Tuning an antibody against a phage gp6-like connector protein

The target is a phage gp6-like head-tail connector protein from Anaerotruncus colihominis. Its binding site combines a helical face, where acidic residues lie beside a hydrophobic patch, with a short loop and the arginine-bearing C-terminal tail.

Target sequence: MIGGGGMNVQQQVEKIKRQLGISGDAANDLIIRDLFEDWNAAALSICNRDEATPVMQAAVCDAVAAAFLRRGGEGMTGYSAGGQSYSYEDIQKKLYDRLISSNQRVYRL

Starting antibody Fv: VH: QVQLQQWGAGLLKPSETLSLTCAVYGVSFDNNKWYWIRQPPGKGLEWIGEINSNGNTNYNPSLKSRVTISVDTSKNQFSLKLSSVTAADTAVYYCARKKMEGLFDFLNGFDIWGQGTMVTVSS VL: DIQMTQSPSSLSASVGDRVTITCRASQSIRYYLNWYQQKPGKAPKLLIYAASTLQSGVPSRFSGSGSGTDFTLTISSLQPEDFATYYCQQNTPRSYTFGQGTKLEIK

Backbone model:
């Protein structure tokens, strides 16, 4: 049996915070939620779906985490000087490729 | 430069099938979504459906049971069929484009429109 | 389904006036809202997308604001060519609902 529906938005924000190592820190909750809403909307558009699948949710969480580090790294840690550097365009292309290669797009023939 | 040109029969009887075609000039068919949108005389706009070059469709739920949108990529054309028409389907029908390039391209609007086709369903 | 309600349904104004048209969504659409202008016998023309981003080639006297459920289109100094009908359109993925329109007439 395939797993049930995905996590709600708050659960997704908490998952992203764990991935970023900032669990229990509410300082960025609104920013992460705003990023999640936009990246989730992009995924729904790419996949032609009304609701995200668990695979889509995982891909969106990864995109949001990458986008958040891109914002914070530029201003707080020197991230662009020493680590992986992502543009939002690169993140969106990676998201697109992952969603298509995992057969998440719905076709209506 | 970029132009949508549309055609099809403008006078129908009840129960017939509306059939319209939109040809795309001056831009690649790829990296766009293509739309049908209608406007009853003196009234507002209603989207009908969308399609991309791969044939992925999404329809307005209120019309979904009667709507078919299709593509012919060899001709750079897409089409609308609306079955079982009634007088309520009398409207100007437009084809339109949303550009699907760039960051968060779903935010883009309908920036290119066809000239419109008046379809009248008589009794 | 998301309903879009425009206010007013019509208004009269003079060249040079500041004009404000509002649009309300039945539930939050964040900033996923577009504005269009339509003249008689013509297809709509995109003015603003993503609530406040001016489409290329549109005069700067047009501006958009708002988020969530309440949105505003403003024309800062009305010109003769601005007399038209204006539509808002919610633009959430896979759903595209238009407001009923606001007719702007010469006073």
């Amino acid at each position: 049996m395939i797993g049930g529906g995905g996590m709600n938005v708050q659960q997704q924000v908490e998952k992203i915070k764990r991935q970023l190592g900032i669990s229990g820190d509410a300082a960025n909750d609104l920013i992460i939620r705003d990023l999640f809403e936009d990246w989730n909307a992009a995924a729904l558009s790419i996949c032609n779906r009304d609701e995200a699948t668990p695979v889509m949710q995982a891909a969106v969480c990864d995109a949001v985490a990458a986008a958040f580090l891109r914002r914070g790294g530029e201003g707080m840690t020197g991230y662009s000087a020493g680590g992986q550097s992502y543009s939002y365009e690169d993140i969106q292309k990676k998201l697109y490729d992952r969603l298509i290669s995992s057969n998440q797009r719905v076709y209506r023939l | 430069q970029v132009q949508l040109q549309q055609w099809g029969a403008g006078l129908l009887k009840p129960s017939e099938t509306l059939s319209l075609t939109c040809a795309v000039y001056g831009v690649s068919f790829d990296n766009n979504k293509w739309y049908w949108i209608r406007q009853p005389p003196g009234k507002g706009l209603e989207w009908i459906g969308e399609i991309n070059s791969n044939g992925n469709t999404n329809y307005n739920p209120s019309l979904k049971s009667r709507v078919t949108i299709s593509v012919d990529t060899s001709k750079n054309q897409f089409s609308l069929k609306l079955s079982s028409v009634t007088a309520a389907d009398t409207a100007v029908y437009y084809c339109a484009r949303k550009k699907m390039e760039g960051l968060f391209d779903f935010l883009n609007g309908f920036d290119i429109w066809g000239q419109g086709t008046m379809v009248t369903v008589s009794s | 389904d998301i309903q879009m309600t425009q206010s007013p349904s019509s208004l009269s104004a003079s060249v040079g006036d500041r004009v404000t048209i509002t649009c309300r969504a039945s539930q939050s659409i964040r900033y996923y809202l577009n504005w269009y202008q339509q003249k008689p016998g013509k297809a709509p023309k995109l003015l603003i997308y993503a609530a406040s981003t001016l489409q290329s080639g549109v005069p700067s006297r047009f501006s958009g604001s708002g988020s969530g459920t309440d949105f505003t289109l403003t024309i800062s100094s009305l010109q003769p060519e601005d007399f038209a009908t204006y539509y808002c359109q919610q633009n959430t993925p896979r759903s595209y609902t238009f407001g009923q329109g606001t007719k702007l007439e010469i006073k």

Antibody residues are marked HC (heavy chain) or LC (light chain), and unmarked residues belong to the target. Numbering runs sequentially along each chain. All structures and binding changes here are computed by a model, not measured.

At the start, LC Arg30 forms salt bridges with Asp34 and Asp38, while LC Tyr31 and LC Tyr32 hydrogen-bond to Asp38. HC Phe104 and HC Phe106 cover the helix around Ala42, LC Arg94 reaches the loop at Asn48 and Asp50, and CDR-H2 meets the tail. Each mutant is built on and compared with the template, meaning the best design so far.

HC Asn54Gly with LC Tyr32Phe/Arg94Lys is a far poorer predicted binder. In the template, HC Asn54 only grazes the tail, but LC Tyr32 hydrogen-bonds to Asp38, which phenylalanine cannot do without a hydroxyl. Lysine keeps the charge of LC Arg94 but offers Asn48 fewer donors. The mutant has no reliable pose, so these are only possible causes.

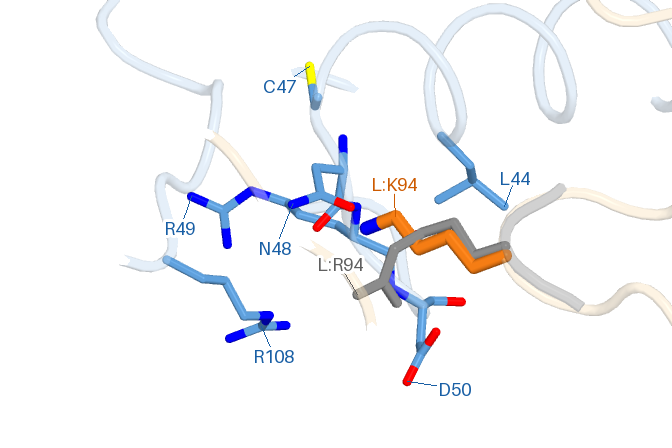
LC Arg94Lys is overlaid on the template's pose near Asn48, Arg49 and Asp50, with the old side chain gray, the new one orange and target residues blue. Dashes in these pictures mark polar contacts in a single prediction; a bond that most other predictions lack is treated as absent in the text.

HC Thr57Ala/Phe104Met with LC Arg30Asn comes out far behind in the prediction. Alanine lacks the hydroxyl that HC Thr57 offers the Arg108 backbone, methionine replaces a flat ring lying against Trp39, and asparagine cannot form salt bridges with Asp34 and Asp38. Any of these could matter, as the model cannot place the mutant with confidence.

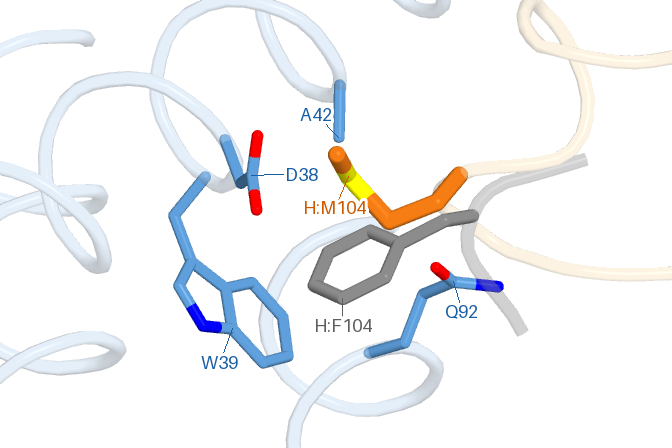
HC Phe104Met is overlaid on the template's pose beside Asp38, Trp39 and Ala42.

For HC Phe29Ile/Gly102Asn with LC Arg94Gly, the predicted effect is strongly negative. Neither HC position has much contact before or after. Glycine, however, gives up the hydrogen bonding of LC Arg94 to Asn48 and its salt bridge with Asp50. The antibody shifts, and HC Thr57 also loses Asn48. A weaker hold on the loop is a plausible cause, though the HC swaps could act indirectly.

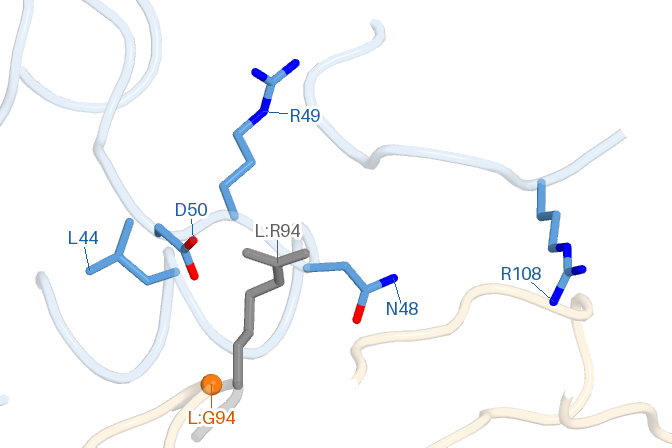
LC Arg94Gly is shown with Asn48, Arg49 and Asp50.

HC Gly102Leu with LC Arg30Thr/Pro93Asn is expected to hurt badly. These swaps add bulk near Gln92, remove the charge facing Asp34 and Asp38, and replace a rigid proline resting on Ala41 and Ser45. No dependable pose emerges to show which matters.

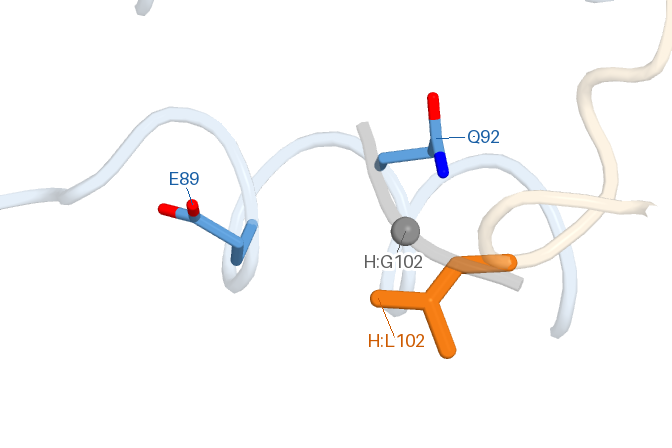
HC Gly102Leu is overlaid on the template's pose near Glu89 and Gln92.

HC Glu50Ile with LC Tyr31Thr/Tyr32Glu is a much poorer predicted binder. HC Glu50 hardly meets Asn48, whereas both LC tyrosines hydrogen-bond to Asp38. Threonine may be too short to reach, and glutamate would bring negative charge to an acidic surface. This is chemical inference, since the mutant's placement is uncertain.

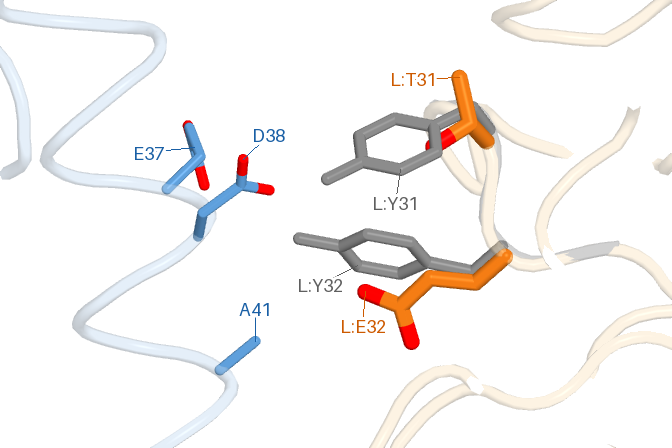
LC Tyr31Thr/Tyr32Glu is overlaid on the template's pose beside Glu37, Asp38 and Ala41.

HC Asn56Leu/Thr57Gln with LC Pro93Met comes out ahead in the prediction and becomes the template. HC Leu56 gives up a hydrogen bond to Arg105 but still lies against Arg105 and Tyr107. HC Gln57 keeps the backbone bond to Asn48 and trades the bond to Arg108 for backbone-to-backbone pairing with Tyr107 and Leu109, while HC Asn58 gains contact with Leu109. LC Met93 rests on Leu44 instead of Ala41 and Ser45, and LC Arg94 loosens its hold on the loop. The strand-like pairing with the tail may explain the gain, though no swap is tested alone.

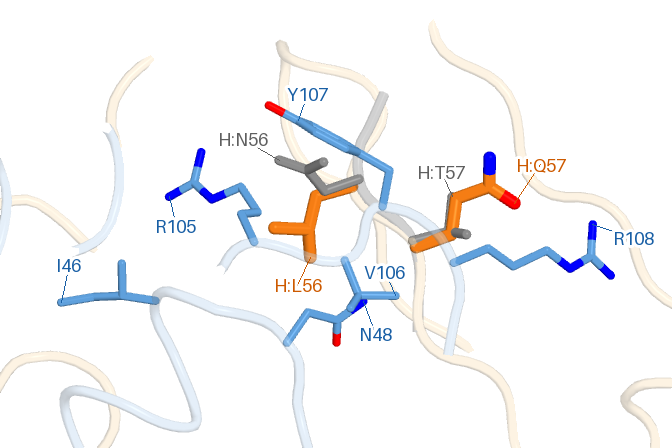
HC Asn56Leu/Thr57Gln is shown with Asn48, Arg105, Tyr107 and Arg108.

HC Asn54Asp/Phe104Glu with LC Tyr31Arg has a large negative predicted effect. New salt bridges join HC Asp54 to Arg105 and LC Arg31 to Asp38, and hydrogen bonds appear elsewhere. But the packing of HC Phe104 against Asp38, Trp39 and Ala42 is gone, with glutamate merely brushing Gln92. Added charge pairs apparently do not make up for uncovering a hydrophobic patch.

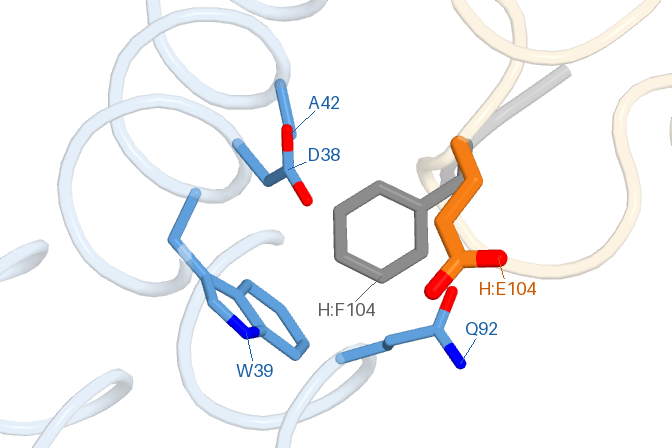
HC Phe104Glu is shown with Asp38, Trp39, Ala42 and Gln92.

HC Leu103Trp/Phe104Val with LC Met93Tyr falls far behind in the prediction. HC Leu103 fits among Trp39, Ala42, Ile46 and Gln92, where tryptophan may be too large, and valine would cover less helix than HC Phe104. The LC swap puts a ring where methionine meets Leu44. Without a trustworthy pose, the cause stays open.

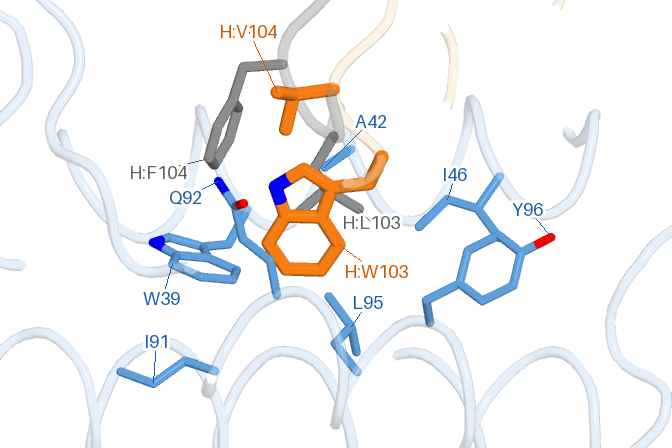
HC Leu103Trp/Phe104Val is shown with Trp39, Ala42, Ile46 and Gln92.

HC Phe106Tyr with LC Arg30Gln/Arg94Leu is expected to hurt greatly. HC Phe106 sits against Ala41, Ala42 and Ser45, where a hydroxyl could be awkward to bury, and glutamine cannot replace the charge of LC Arg30. LC Arg94 only skims Asp50 in this template, so it has less to lose. The model finds no convincing pose to check this reasoning against.

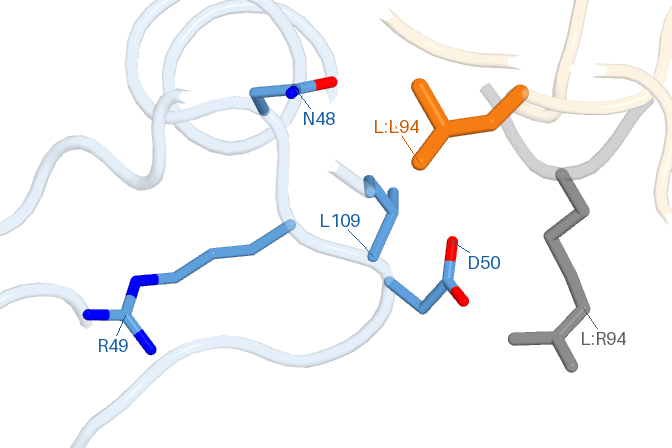
LC Arg94Leu is overlaid on the template's pose near Asn48, Arg49 and Asp50.

HC Asn56 returns in HC Leu56Asn with LC Tyr31Lys/Met93Pro, a far poorer predicted binder. The asparagine hydrogen-bonds to the backbone of Val106 and Arg108, LC Lys31 forms a salt bridge with Asp38, and LC Pro93 rests on Ser45. Yet HC Gln57, itself unchanged, loses its backbone bonds to Asn48, Tyr107 and Leu109. Glutamine there is evidently not enough to hold the pairing.

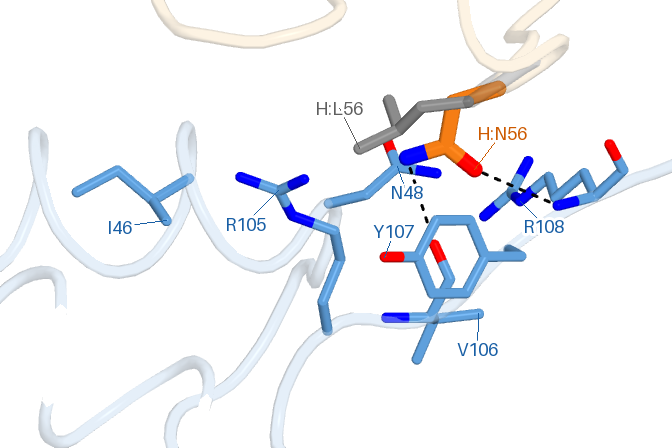
HC Leu56Asn is shown with Arg105, Val106, Tyr107 and Arg108.

For HC Leu56Asn with LC Met93Pro/Arg94Gly, the predicted effect is strongly negative. LC Pro93 returns to Ala41 and Ser45, and LC Gly94 makes no lasting contact. HC Asn56 again bonds to the Val106 backbone, and HC Gln57 again loses Tyr107 and Leu109, this time with LC Tyr31 intact. Asparagine may compete for the tail's backbone, although the proline is also common to both mutants.

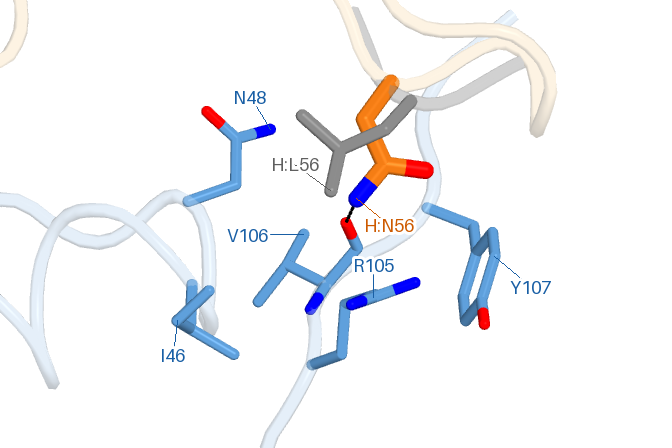
HC Leu56Asn is shown with Asn48, Arg105, Val106 and Tyr107.

HC Gln57Thr/Leu103Phe with LC Arg94Gly comes out behind in the prediction. HC Phe103 keeps leucine's contacts and adds Leu95, but HC Thr57 loses the backbone bonding and only grazes Leu109. LC Gly94 has no stable partner. The antibody shifts, sliding HC Leu56 along the tail and taking LC Tyr32 off Ala41. The extra packing seems not to repay the lost pairing.

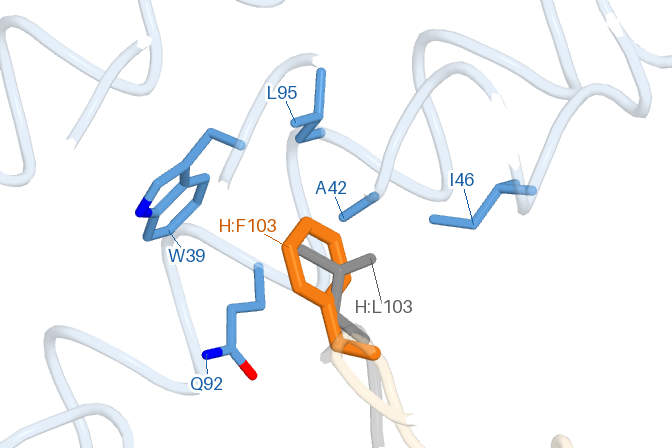
HC Leu103Phe is shown with Trp39, Ile46, Gln92 and Leu95.

HC Phe104Val with LC Arg30Tyr is a much poorer predicted binder. The swaps remove the ring against Trp39 and the positive charge facing Asp34 and Asp38. The mutant cannot be placed reliably, but weakening these neighbouring holds on one helix is a reasonable explanation.

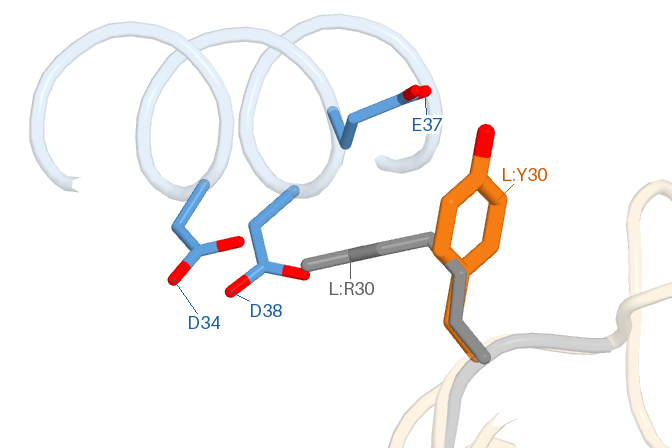
LC Arg30Tyr is overlaid on the template's pose beside Asp34, Glu37 and Asp38.

HC Leu103Ile with LC Met93Tyr is expected to help, and both swaps enter the template. Isoleucine keeps Trp39, Ala42, Ile46 and Gln92 and also reaches Tyr96. LC Tyr93 keeps Leu44, adds Ala41 and Ser45, and hydrogen-bonds to the Asp50 backbone. Both extend existing contacts, so either could supply the gain. The same tyrosine appeared with HC Leu103Trp/Phe104Val, which suggests those HC swaps caused that earlier loss.

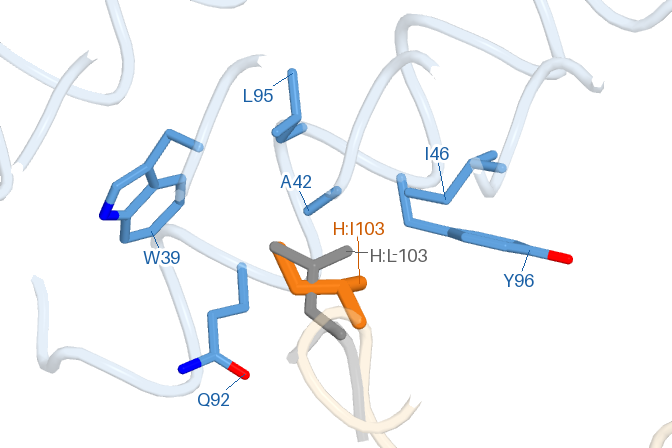
HC Leu103Ile is shown with Trp39, Ile46, Gln92 and Tyr96.

HC Leu56Asn with LC Arg94Gly lands far behind in the prediction. In this template LC Arg94 again engages Asn48, Arg49 and Asp50, and glycine loses them all. HC Asn56 keeps Tyr107 but drops Asn48 and Arg105, and the backbone bonds of HC Gln57 disappear. With no proline swap involved, this strengthens the inference that HC Leu56 supports the pairing.

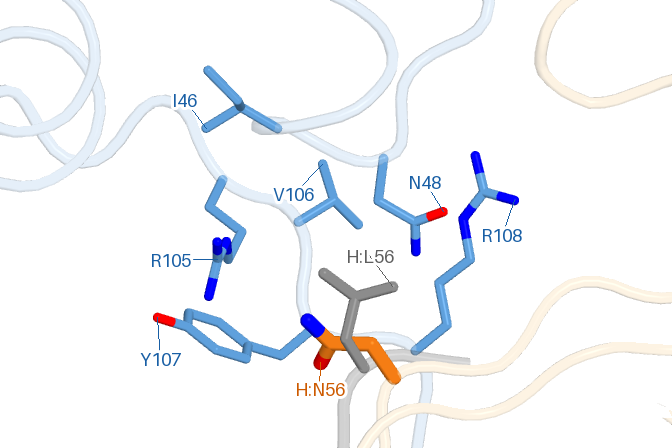
HC Leu56Asn is shown with Asn48, Arg105, Tyr107 and Arg108.

HC Gln57Ile with LC Arg30Asn/Arg94Tyr has a strongly negative predicted effect. It removes the charges that pair with Asp34, Asp38 and Asp50, and puts a branched side chain where the HC backbone meets the tail. The pose is too uncertain to divide the blame.

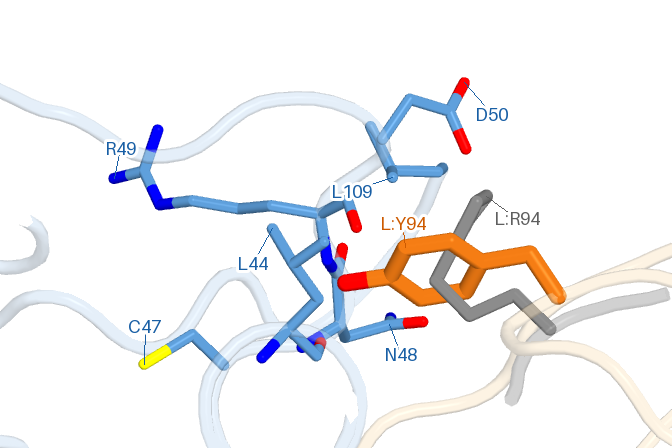
LC Arg94Tyr is overlaid on the template's pose near Asn48, Arg49 and Asp50.

HC Gly55Gln with LC Tyr93Met/Arg94Lys is a better predicted binder and becomes the template. Where glycine scarcely reaches Tyr107, HC Gln55 both lies against it and hydrogen-bonds to it. The LC gives up its bonds to Asn48 and Asp50, leaving LC Met93 against Ser45 and Asn48, and LC Lys94 against Asp50. HC Lys33 gains a hydrogen bond to Ser45 and the HC Lys64 backbone bonds to Arg108, while CDR-H3 loses contact with Tyr96 and Ser45. A firmer hold on the tail may outweigh the losses, but no swap is isolated.

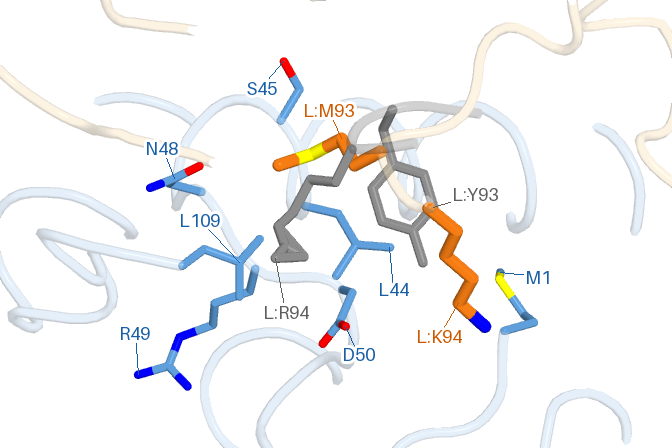
LC Tyr93Met/Arg94Lys is shown near Ser45, Asn48 and Asp50, with the previous binder overlaid on the new pose.

This mutant is the best design overall and a far better predicted binder than the start. It carries HC Gly55Gln/Asn56Leu/Thr57Gln/Leu103Ile and LC Pro93Met/Arg94Lys, and its interface is modelled with confidence.

Final sequences: VH: QVQLQQWGAGLLKPSETLSLTCAVYGVSFDNNKWYWIRQPPGKGLEWIGEINSNQLQNYNPSLKSRVTISVDTSKNQFSLKLSSVTAADTAVYYCARKKMEGIFDFLNGFDIWGQGTMVTVSS VL: DIQMTQSPSSLSASVGDRVTITCRASQSIRYYLNWYQQKPGKAPKLLIYAASTLQSGVPSRFSGSGSGTDFTLTISSLQPEDFATYYCQQNTMKSYTFGQGTKLEIK

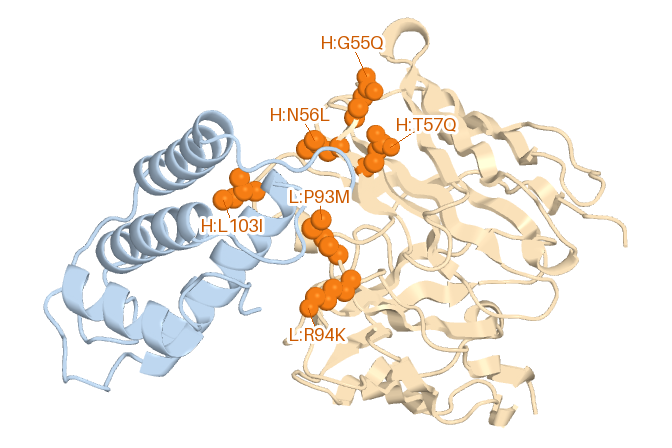
The whole final complex has the target in pale blue, the binder in pale orange and side chains that differ from the start as orange spheres.

Along the target's tail, the predictions favor backbone pairing with Tyr107 and Leu109. HC Gln57 provides it, apparently supported by hydrophobic HC Leu56, while HC Gln55 adds a polar contact with Tyr107. On the hydrophobic patch around Trp39 and Ala42, they favor a medium-sized aliphatic residue such as HC Ile103 beside the rings of HC Phe104 and HC Phe106. Facing Asp34 and Asp38, they favor positive LC Arg30 and the hydroxyl-bearing rings of LC Tyr31 and LC Tyr32. CDR-L3 has more latitude, with methionine or tyrosine at LC 93 and arginine or lysine at LC 94 all appearing in improved designs.

The predictions disfavor returning HC 56 to asparagine, removing the ring at HC 104, replacing LC Tyr31 or LC Tyr32, and neutralizing LC 30 or LC 94, although each was tried only alongside other swaps. In general, they favor extending the packing and backbone pairing over adding salt bridges at their expense.